# Redesigning a nanobody against a Methylocella response regulator receiver protein

The starting design is a 116-residue nanobody that sits against a helical face of a Methylocella response regulator receiver protein, with CDR3 reaching a neighbouring loop. Nothing here is measured: the structures are predicted, and each mutation's effect is inferred from how a model rates the interface.

Target: MTRAGEPPSKRILIVEDEPFVALSLVDTLSELGFDIAACVADVRGALEVIRREHLDGALLDVRLGSERIDPVAEMLDQRACPFIFTTGLGQADIPPEYANRAILQKPFGTAALVSMLDSVFGR

Starting nanobody: QVQLQESGGGLVQAGGSLRLSCAASGNNPWLASEGWYRQAPGKEREFVAGIWYHREAEADSVKGRFTISRDNAKNTVYLQMNSLKPEDTAVYYCAASASYGTPSYWGQGTQVTVSS

Numbering runs sequentially along each chain, without an antibody numbering scheme. The nanobody's Ser33, Tyr37 and Pro103 surround target Phe20, while framework Phe47 rests on target Pro19. In CDR2, Trp52 covers target Leu23, Ser24 and Asp27, and Arg55 forms a salt bridge with that aspartate. Tyr100 of CDR3 lies between target Ser24, Leu25 and Thr28 on one side and Phe108, Gly109, Thr110 and Leu113 on the other.

Each candidate is built from, and compared with, the best design so far, called the incumbent.

## CDR1 and CDR2 along the helix

With S33P/R55V, the modelled interface improves. Val55 gives up arginine's salt bridge to target Asp27 and hydrogen bond to Ser30, instead lying against Leu23 and Asp27 and bonding to the latter through its backbone. Pro33 has no steady contact, but the nanobody's Glu34 and Trp52 now reach target Phe20, while Tyr37 loses its hydrogen bond to target Glu18. Closer nonpolar packing may outweigh the lost polar contacts. Both mutations carry forward, and neither can be credited alone.

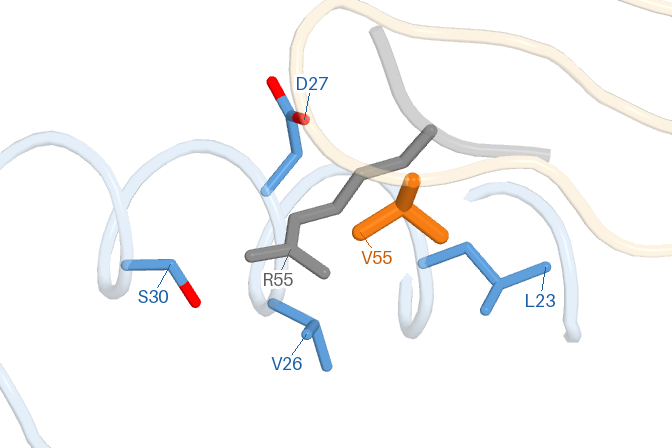
R55V beside target Leu23, Val26, Asp27 and Ser30, with the old side chain gray, the new one orange and target residues blue. The close-ups each come from a single predicted structure, whose polar contacts are dashed; a bond that most other predictions lack is treated as absent in the text.

N28I/A32N is predicted to be deleterious. Neither CDR1 position holds a steady target contact before or after. Packing shifts nearby, with the nanobody's Pro33 and Ala95 replacing Glu34 and Trp52 on target Phe20, but the contacts do not clearly explain the decline.

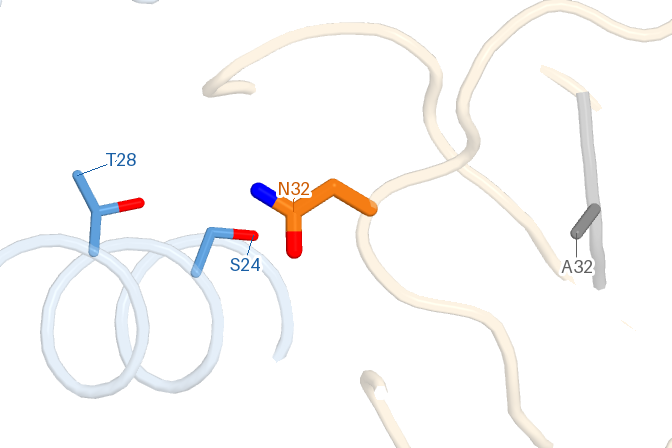
A32N near target Ser24 and Thr28, with the old binder laid onto the new pose.

The modelled interface deteriorates sharply with V55I/A95G, and no reliable binding pose remains. Isoleucine adds bulk where valine meets target Leu23 and Asp27, while glycine removes a methyl group near target Phe20 and may loosen the base of CDR3. Either could be responsible.

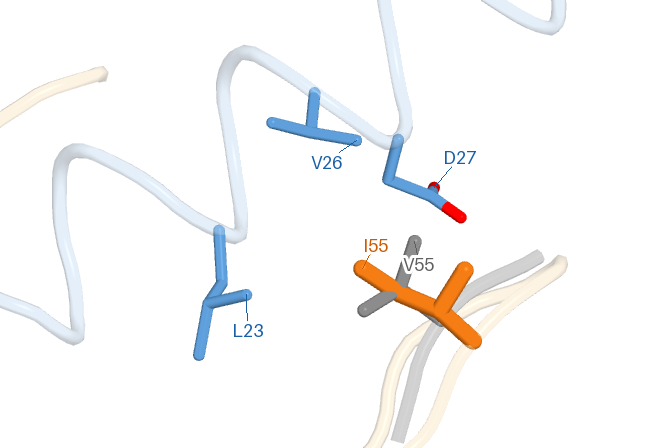
V55I with target Leu23, Val26 and Asp27.

## CDR3 and CDR2 across the helical face

S99R/Y100G is predicted to be strongly deleterious. The model can no longer place the nanobody with confidence. Ser99 had rested on target Pro107, but the likelier cause is losing Tyr100, whose ring spans helix and loop and which hydrogen-bonds to target Thr28 and Thr110. Glycine has no side chain to fill that space.

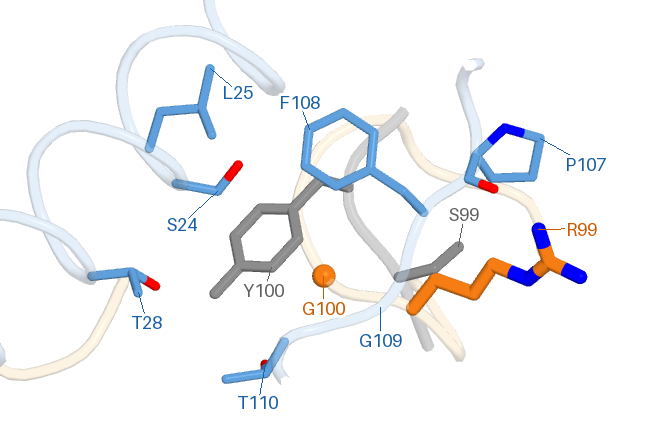
Y100G/S99R laid onto the earlier pose, with target Ser24, Leu25, Thr28 and Pro107 through Thr110.

Under A57F/A95P, the modelled interface deteriorates. The pose becomes uncertain too. Phenylalanine may be too large where Ala57 meets target Leu23, or proline may distort the strand entering CDR3 near target Phe20.

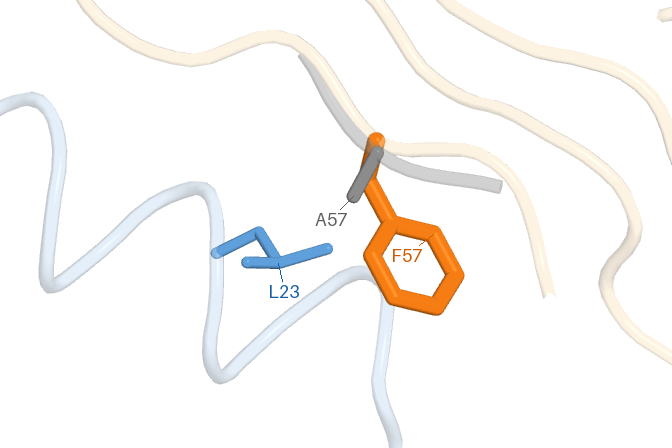
A57F next to target Leu23.

For W52D/T102N, the prediction is strongly deleterious, again without a dependable pose. Thr102 only grazed target Glu18 and Val21, whereas Trp52 covered target Phe20, Leu23, Ser24 and Asp27. Aspartate there would remove nonpolar surface and put a negative charge near target Asp27, making it the likelier culprit.

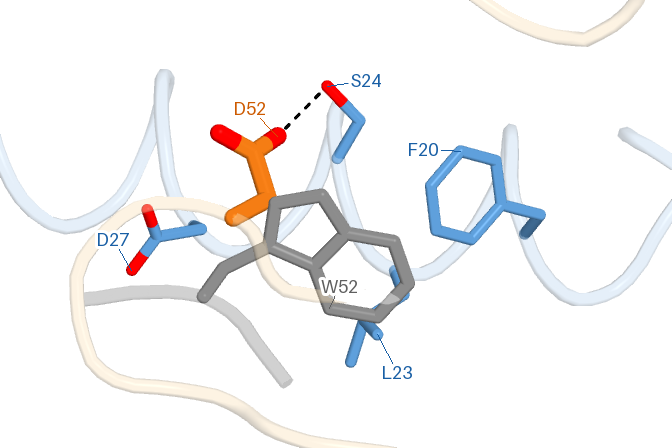
W52D with target Phe20, Leu23, Ser24 and Asp27.

Y53R/G101S is predicted to be beneficial. Tyr53 had rested on target Glu31 and bonded to Asp27 through its backbone; Arg53 forms salt bridges with both, a natural match for this acidic patch. Ser101, like the glycine, only brushes target Phe20 and Val21. The nanobody's Pro33 and Ala95 settle onto Phe20, and Tyr100 gains a backbone hydrogen bond to target Ser24. Charge pairing is a plausible, though unisolated, explanation, and this candidate becomes the incumbent.

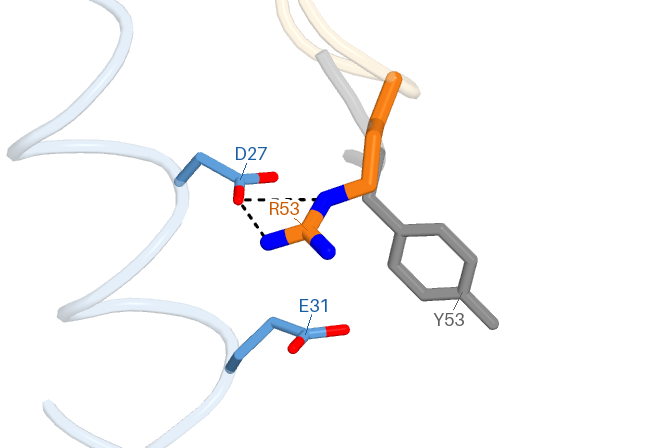
Y53R with target Asp27 and Glu31.

## Between the helix and the target's Phe108 loop

E56A/Y100D makes the modelled interface deteriorate severely. Position 56 stays at the fringe of target Leu23. Asp100 touches and hydrogen-bonds to target Ser24 but loses the rest of tyrosine's site, including Leu25, Phe108 and Leu113. A short, charged side chain seems ill suited to these nonpolar surroundings.

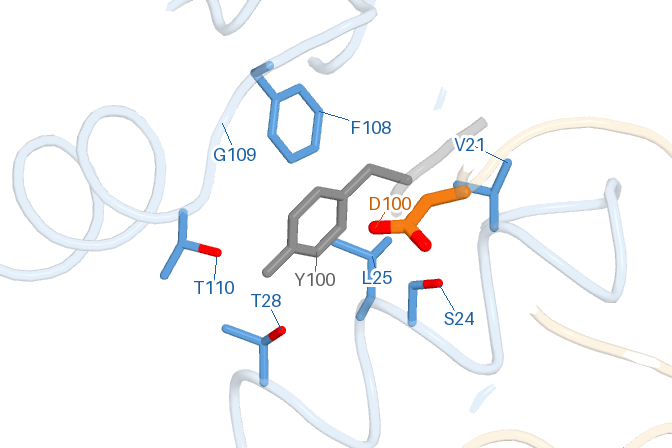
Y100D with target Val21, Ser24, Leu25, Thr28, Phe108, Gly109 and Thr110.

I51L/Y100L is also predicted to be strongly deleterious. Leu51 merely skims target Leu23, as isoleucine did. Leu100 keeps contact with target Ser24, Phe108 and Gly109, but misses Leu25 and Leu113 and cannot bond to Thr28 or Thr110. Hydrophobicity alone apparently does not replace tyrosine's reach and hydroxyl group.

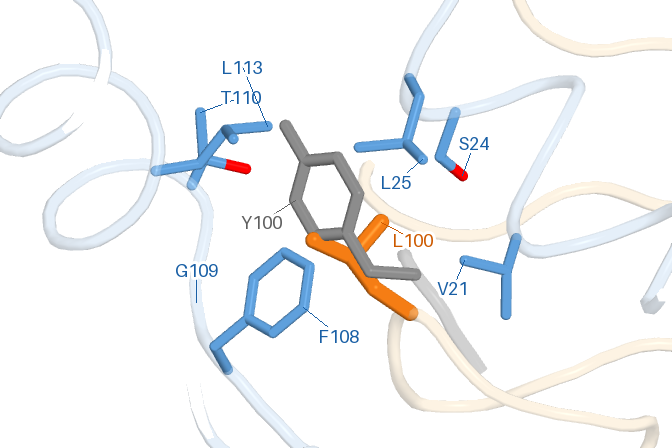
Y100L with target Val21, Ser24, Leu25, Phe108, Gly109, Thr110 and Leu113.

With R53Q/Y100D, the modelled interface deteriorates greatly. No trustworthy pose emerges. Neutral glutamine cannot reproduce arginine's salt bridges to target Asp27 and Glu31, but Asp100 has already accompanied a large decline, so glutamine's share is unknown.

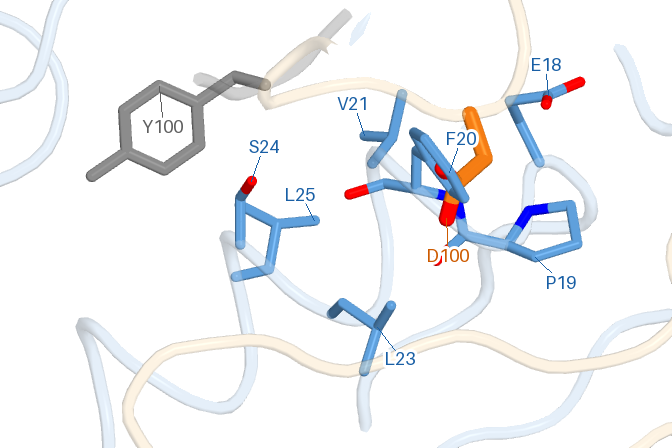
Y100D laid onto the earlier pose, with target Glu18 through Val21 and Leu23 through Leu25.

The prediction for S99R/Y100L is deleterious. Where serine made only glancing contact, Arg99 forms a salt bridge with target Asp27 and a hydrogen bond with Thr28. Leu100 keeps the backbone bond to target Ser24 and reaches Leu25, but still lacks tyrosine's bonds to the threonines. The decline is milder than with I51L/Y100L, perhaps because arginine partly compensates. The incumbent keeps Tyr100.

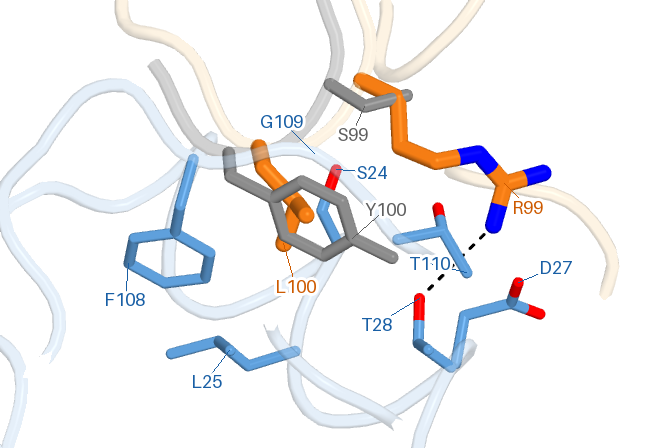
Y100L/S99R with target Ser24, Leu25, Asp27, Thr28, Phe108, Gly109 and Thr110.

## Around the target's Phe20 and Leu23

E34M/W52L improves the modelled interface. Trp52 had by now been contacting only target Asp27; Leu52 gives up a hydrogen bond to it but lies across Leu23, Ser24 and Asp27. Met34 barely reaches target Phe20, like the glutamate, but removes a charge beside that ring. A better nonpolar fit at either position could explain the gain, and both mutations enter the incumbent.

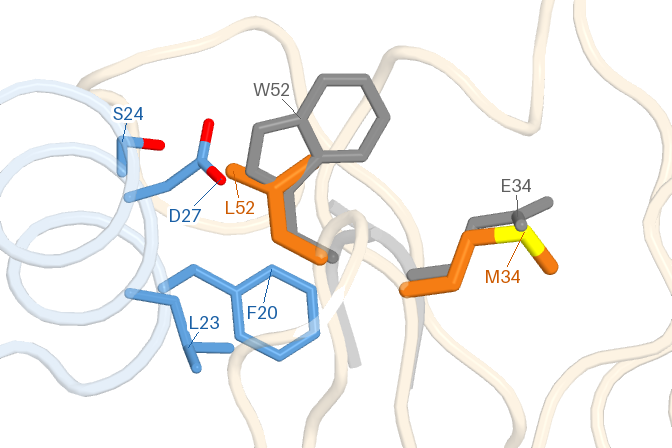
W52L/E34M with target Phe20, Leu23, Ser24 and Asp27.

P33A/R53K is predicted to be deleterious. Ala33 still meets target Phe20. Lys53 pairs with both target Asp27 and Glu31, whereas the incumbent's arginine now pairs only with Asp27, which it also lies against. The added salt bridge is not enough, possibly because arginine's packing or proline's rigidity matters more.

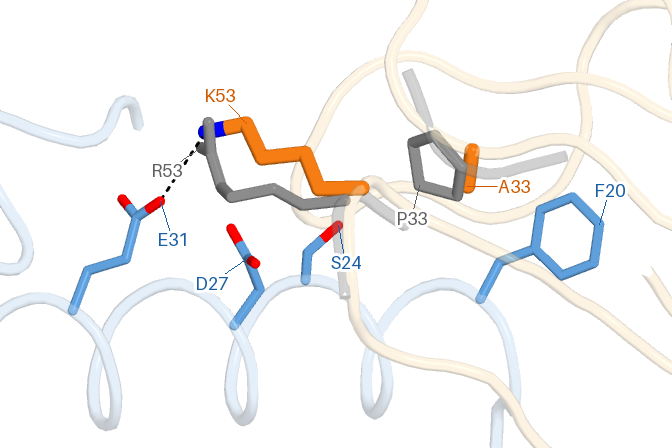
R53K/P33A with target Phe20, Ser24, Asp27 and Glu31.

The modelled interface deteriorates steeply with M34E/G50I. Yet contact increases: Glu34 presses on target Phe20, and Ile50 on both Phe20 and Leu23, which glycine only skirted. Isoleucine may crowd a spot that needs to stay open, and the restored charge may add to the cost.

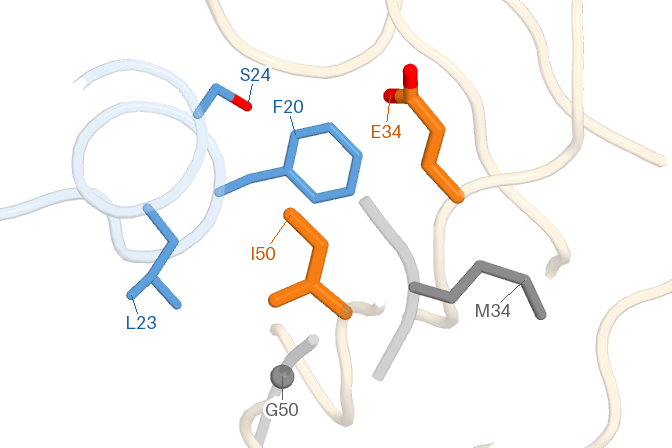
G50I/M34E with target Phe20, Leu23 and Ser24.

A57I/S99R is predicted to be neutral. Ile57 extends alanine's contact with target Leu23 to Ala22, and Arg99 again engages target Asp27 and Thr28. The extra contacts bring no net gain, so the incumbent stands. Arg99 being tolerated here supports blaming the loss of Tyr100 in the earlier pairs.

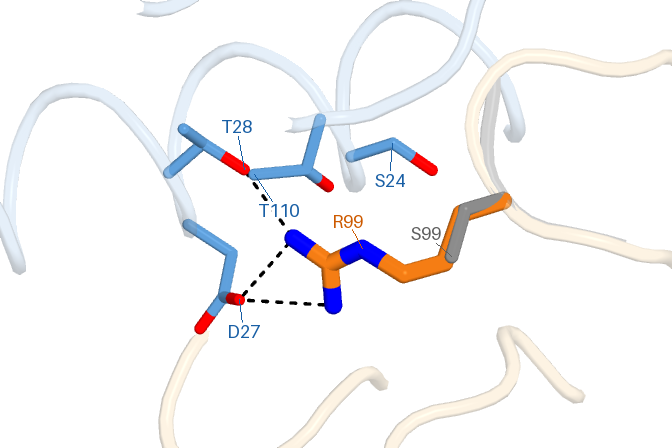
S99R with target Ser24, Asp27, Thr28 and Thr110.

E56I/S97G leaves the modelled interface essentially unchanged. Before and after, position 56 only brushes target Leu23 and position 97 only brushes target Phe20. Both appear peripheral, and neither mutation is kept.

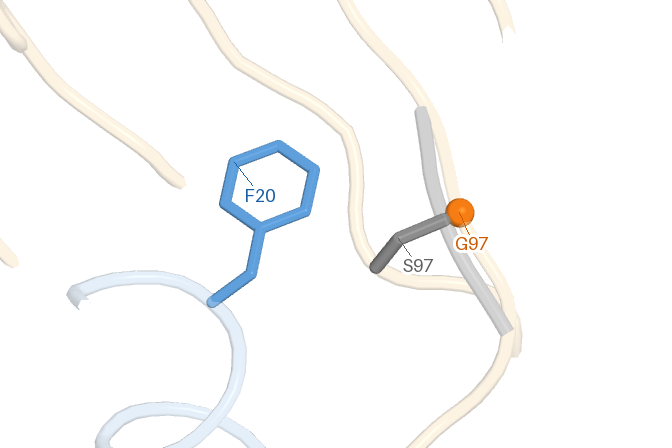
S97G near target Phe20.

P29S/E56I is likewise predicted to be neutral. Neither proline nor serine at CDR1 position 29 holds a target contact, and Ile56 again stays at the edge of target Leu23. The incumbent is retained.

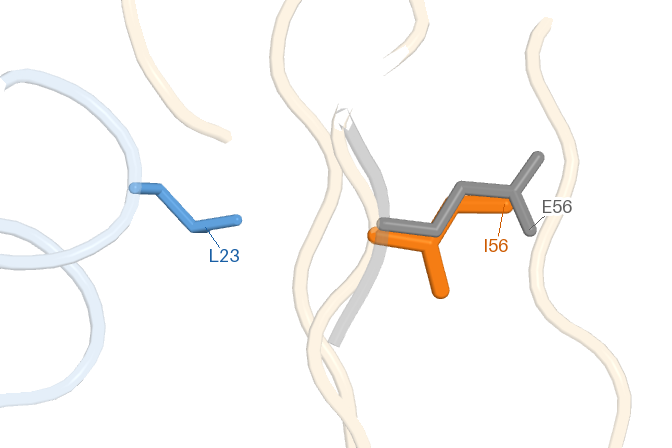
E56I near target Leu23.

With P33G/M34L, the modelled interface deteriorates. Gly33 loses most of proline's contact with target Phe20, while Leu34 remains as marginal as methionine. Further away, the nanobody's Arg53 lets go of target Asp27, and Val55 of target Val26. Proline may help hold the neighbouring loops in place, consistent with the decline under P33A/R53K.

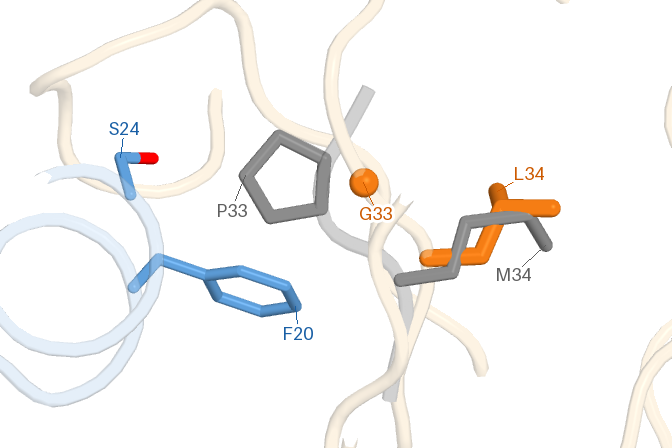
P33G/M34L with target Phe20 and Ser24.

G50I/I51T is predicted to be strongly deleterious. Thr51 stays marginal to target Leu23, while Ile50 again pushes against target Phe20 and Leu23. The nanobody's Phe47 and Ala95 lose Phe20, and Val55 loses target Val26. Both candidates carrying Ile50 fall far behind, suggesting that its bulk displaces better packing.

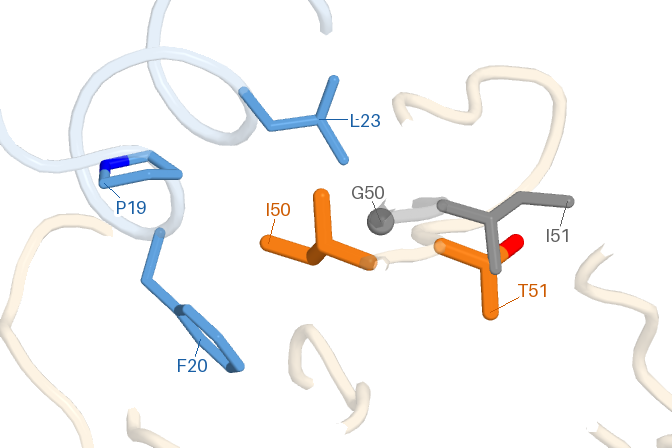
G50I/I51T with target Pro19, Phe20 and Leu23.

## The resulting interface

The best design is the incumbent carrying S33P/E34M/W52L/Y53R/R55V. Its modelled interface is greatly improved over the start, and its pose is predicted with confidence.

Final nanobody: QVQLQESGGGLVQAGGSLRLSCAASGNNPWLAPMGWYRQAPGKEREFVAGILRHVEAEADSVKGRFTISRDNAKNTVYLQMNSLKPEDTAVYYCAASASYSTPSYWGQGTQVTVSS

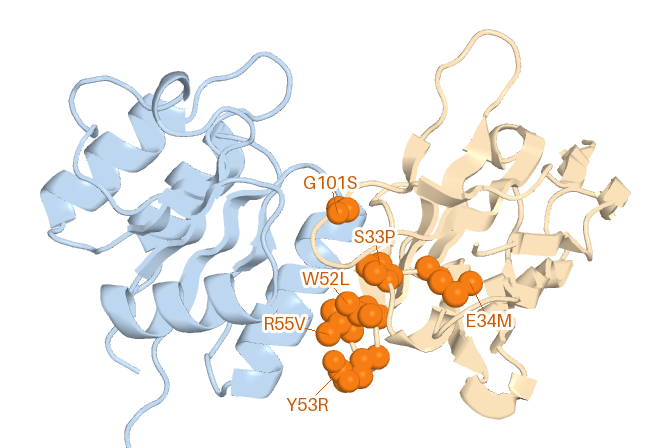
The whole final complex, with the target pale blue, the binder pale orange and side chains that differ from the start as orange spheres.

## What this target wants from a binder

The predictions favor tyrosine at nanobody position 100, with its ring between the helix and the target's Phe108 loop and hydrogen bonds to target Thr28 and Thr110. Every candidate replacing it with glycine, aspartate or leucine is predicted to be deleterious.

Around target Phe20, they favor a close-fitting, largely nonpolar rim made of the nanobody's Pro33, Tyr37, Phe47, Ala95 and Pro103, with uncharged Met34 nearby and position 50 left as glycine. Along target Leu23, Val26 and Asp27, they favor the modest aliphatic side chains of Leu52 and Val55, together with Arg53 to pair with the aspartate. Because the mutations came in pairs, these individual preferences remain inferences.

The predictions argue against bulk at position 50, an acid at 52 or 100, and disturbing Pro33 or Ala95. Nanobody positions 29, 56 and 97 look tolerant but offer no apparent gain, and added contacts or salt bridges do not by themselves improve the modelled interface.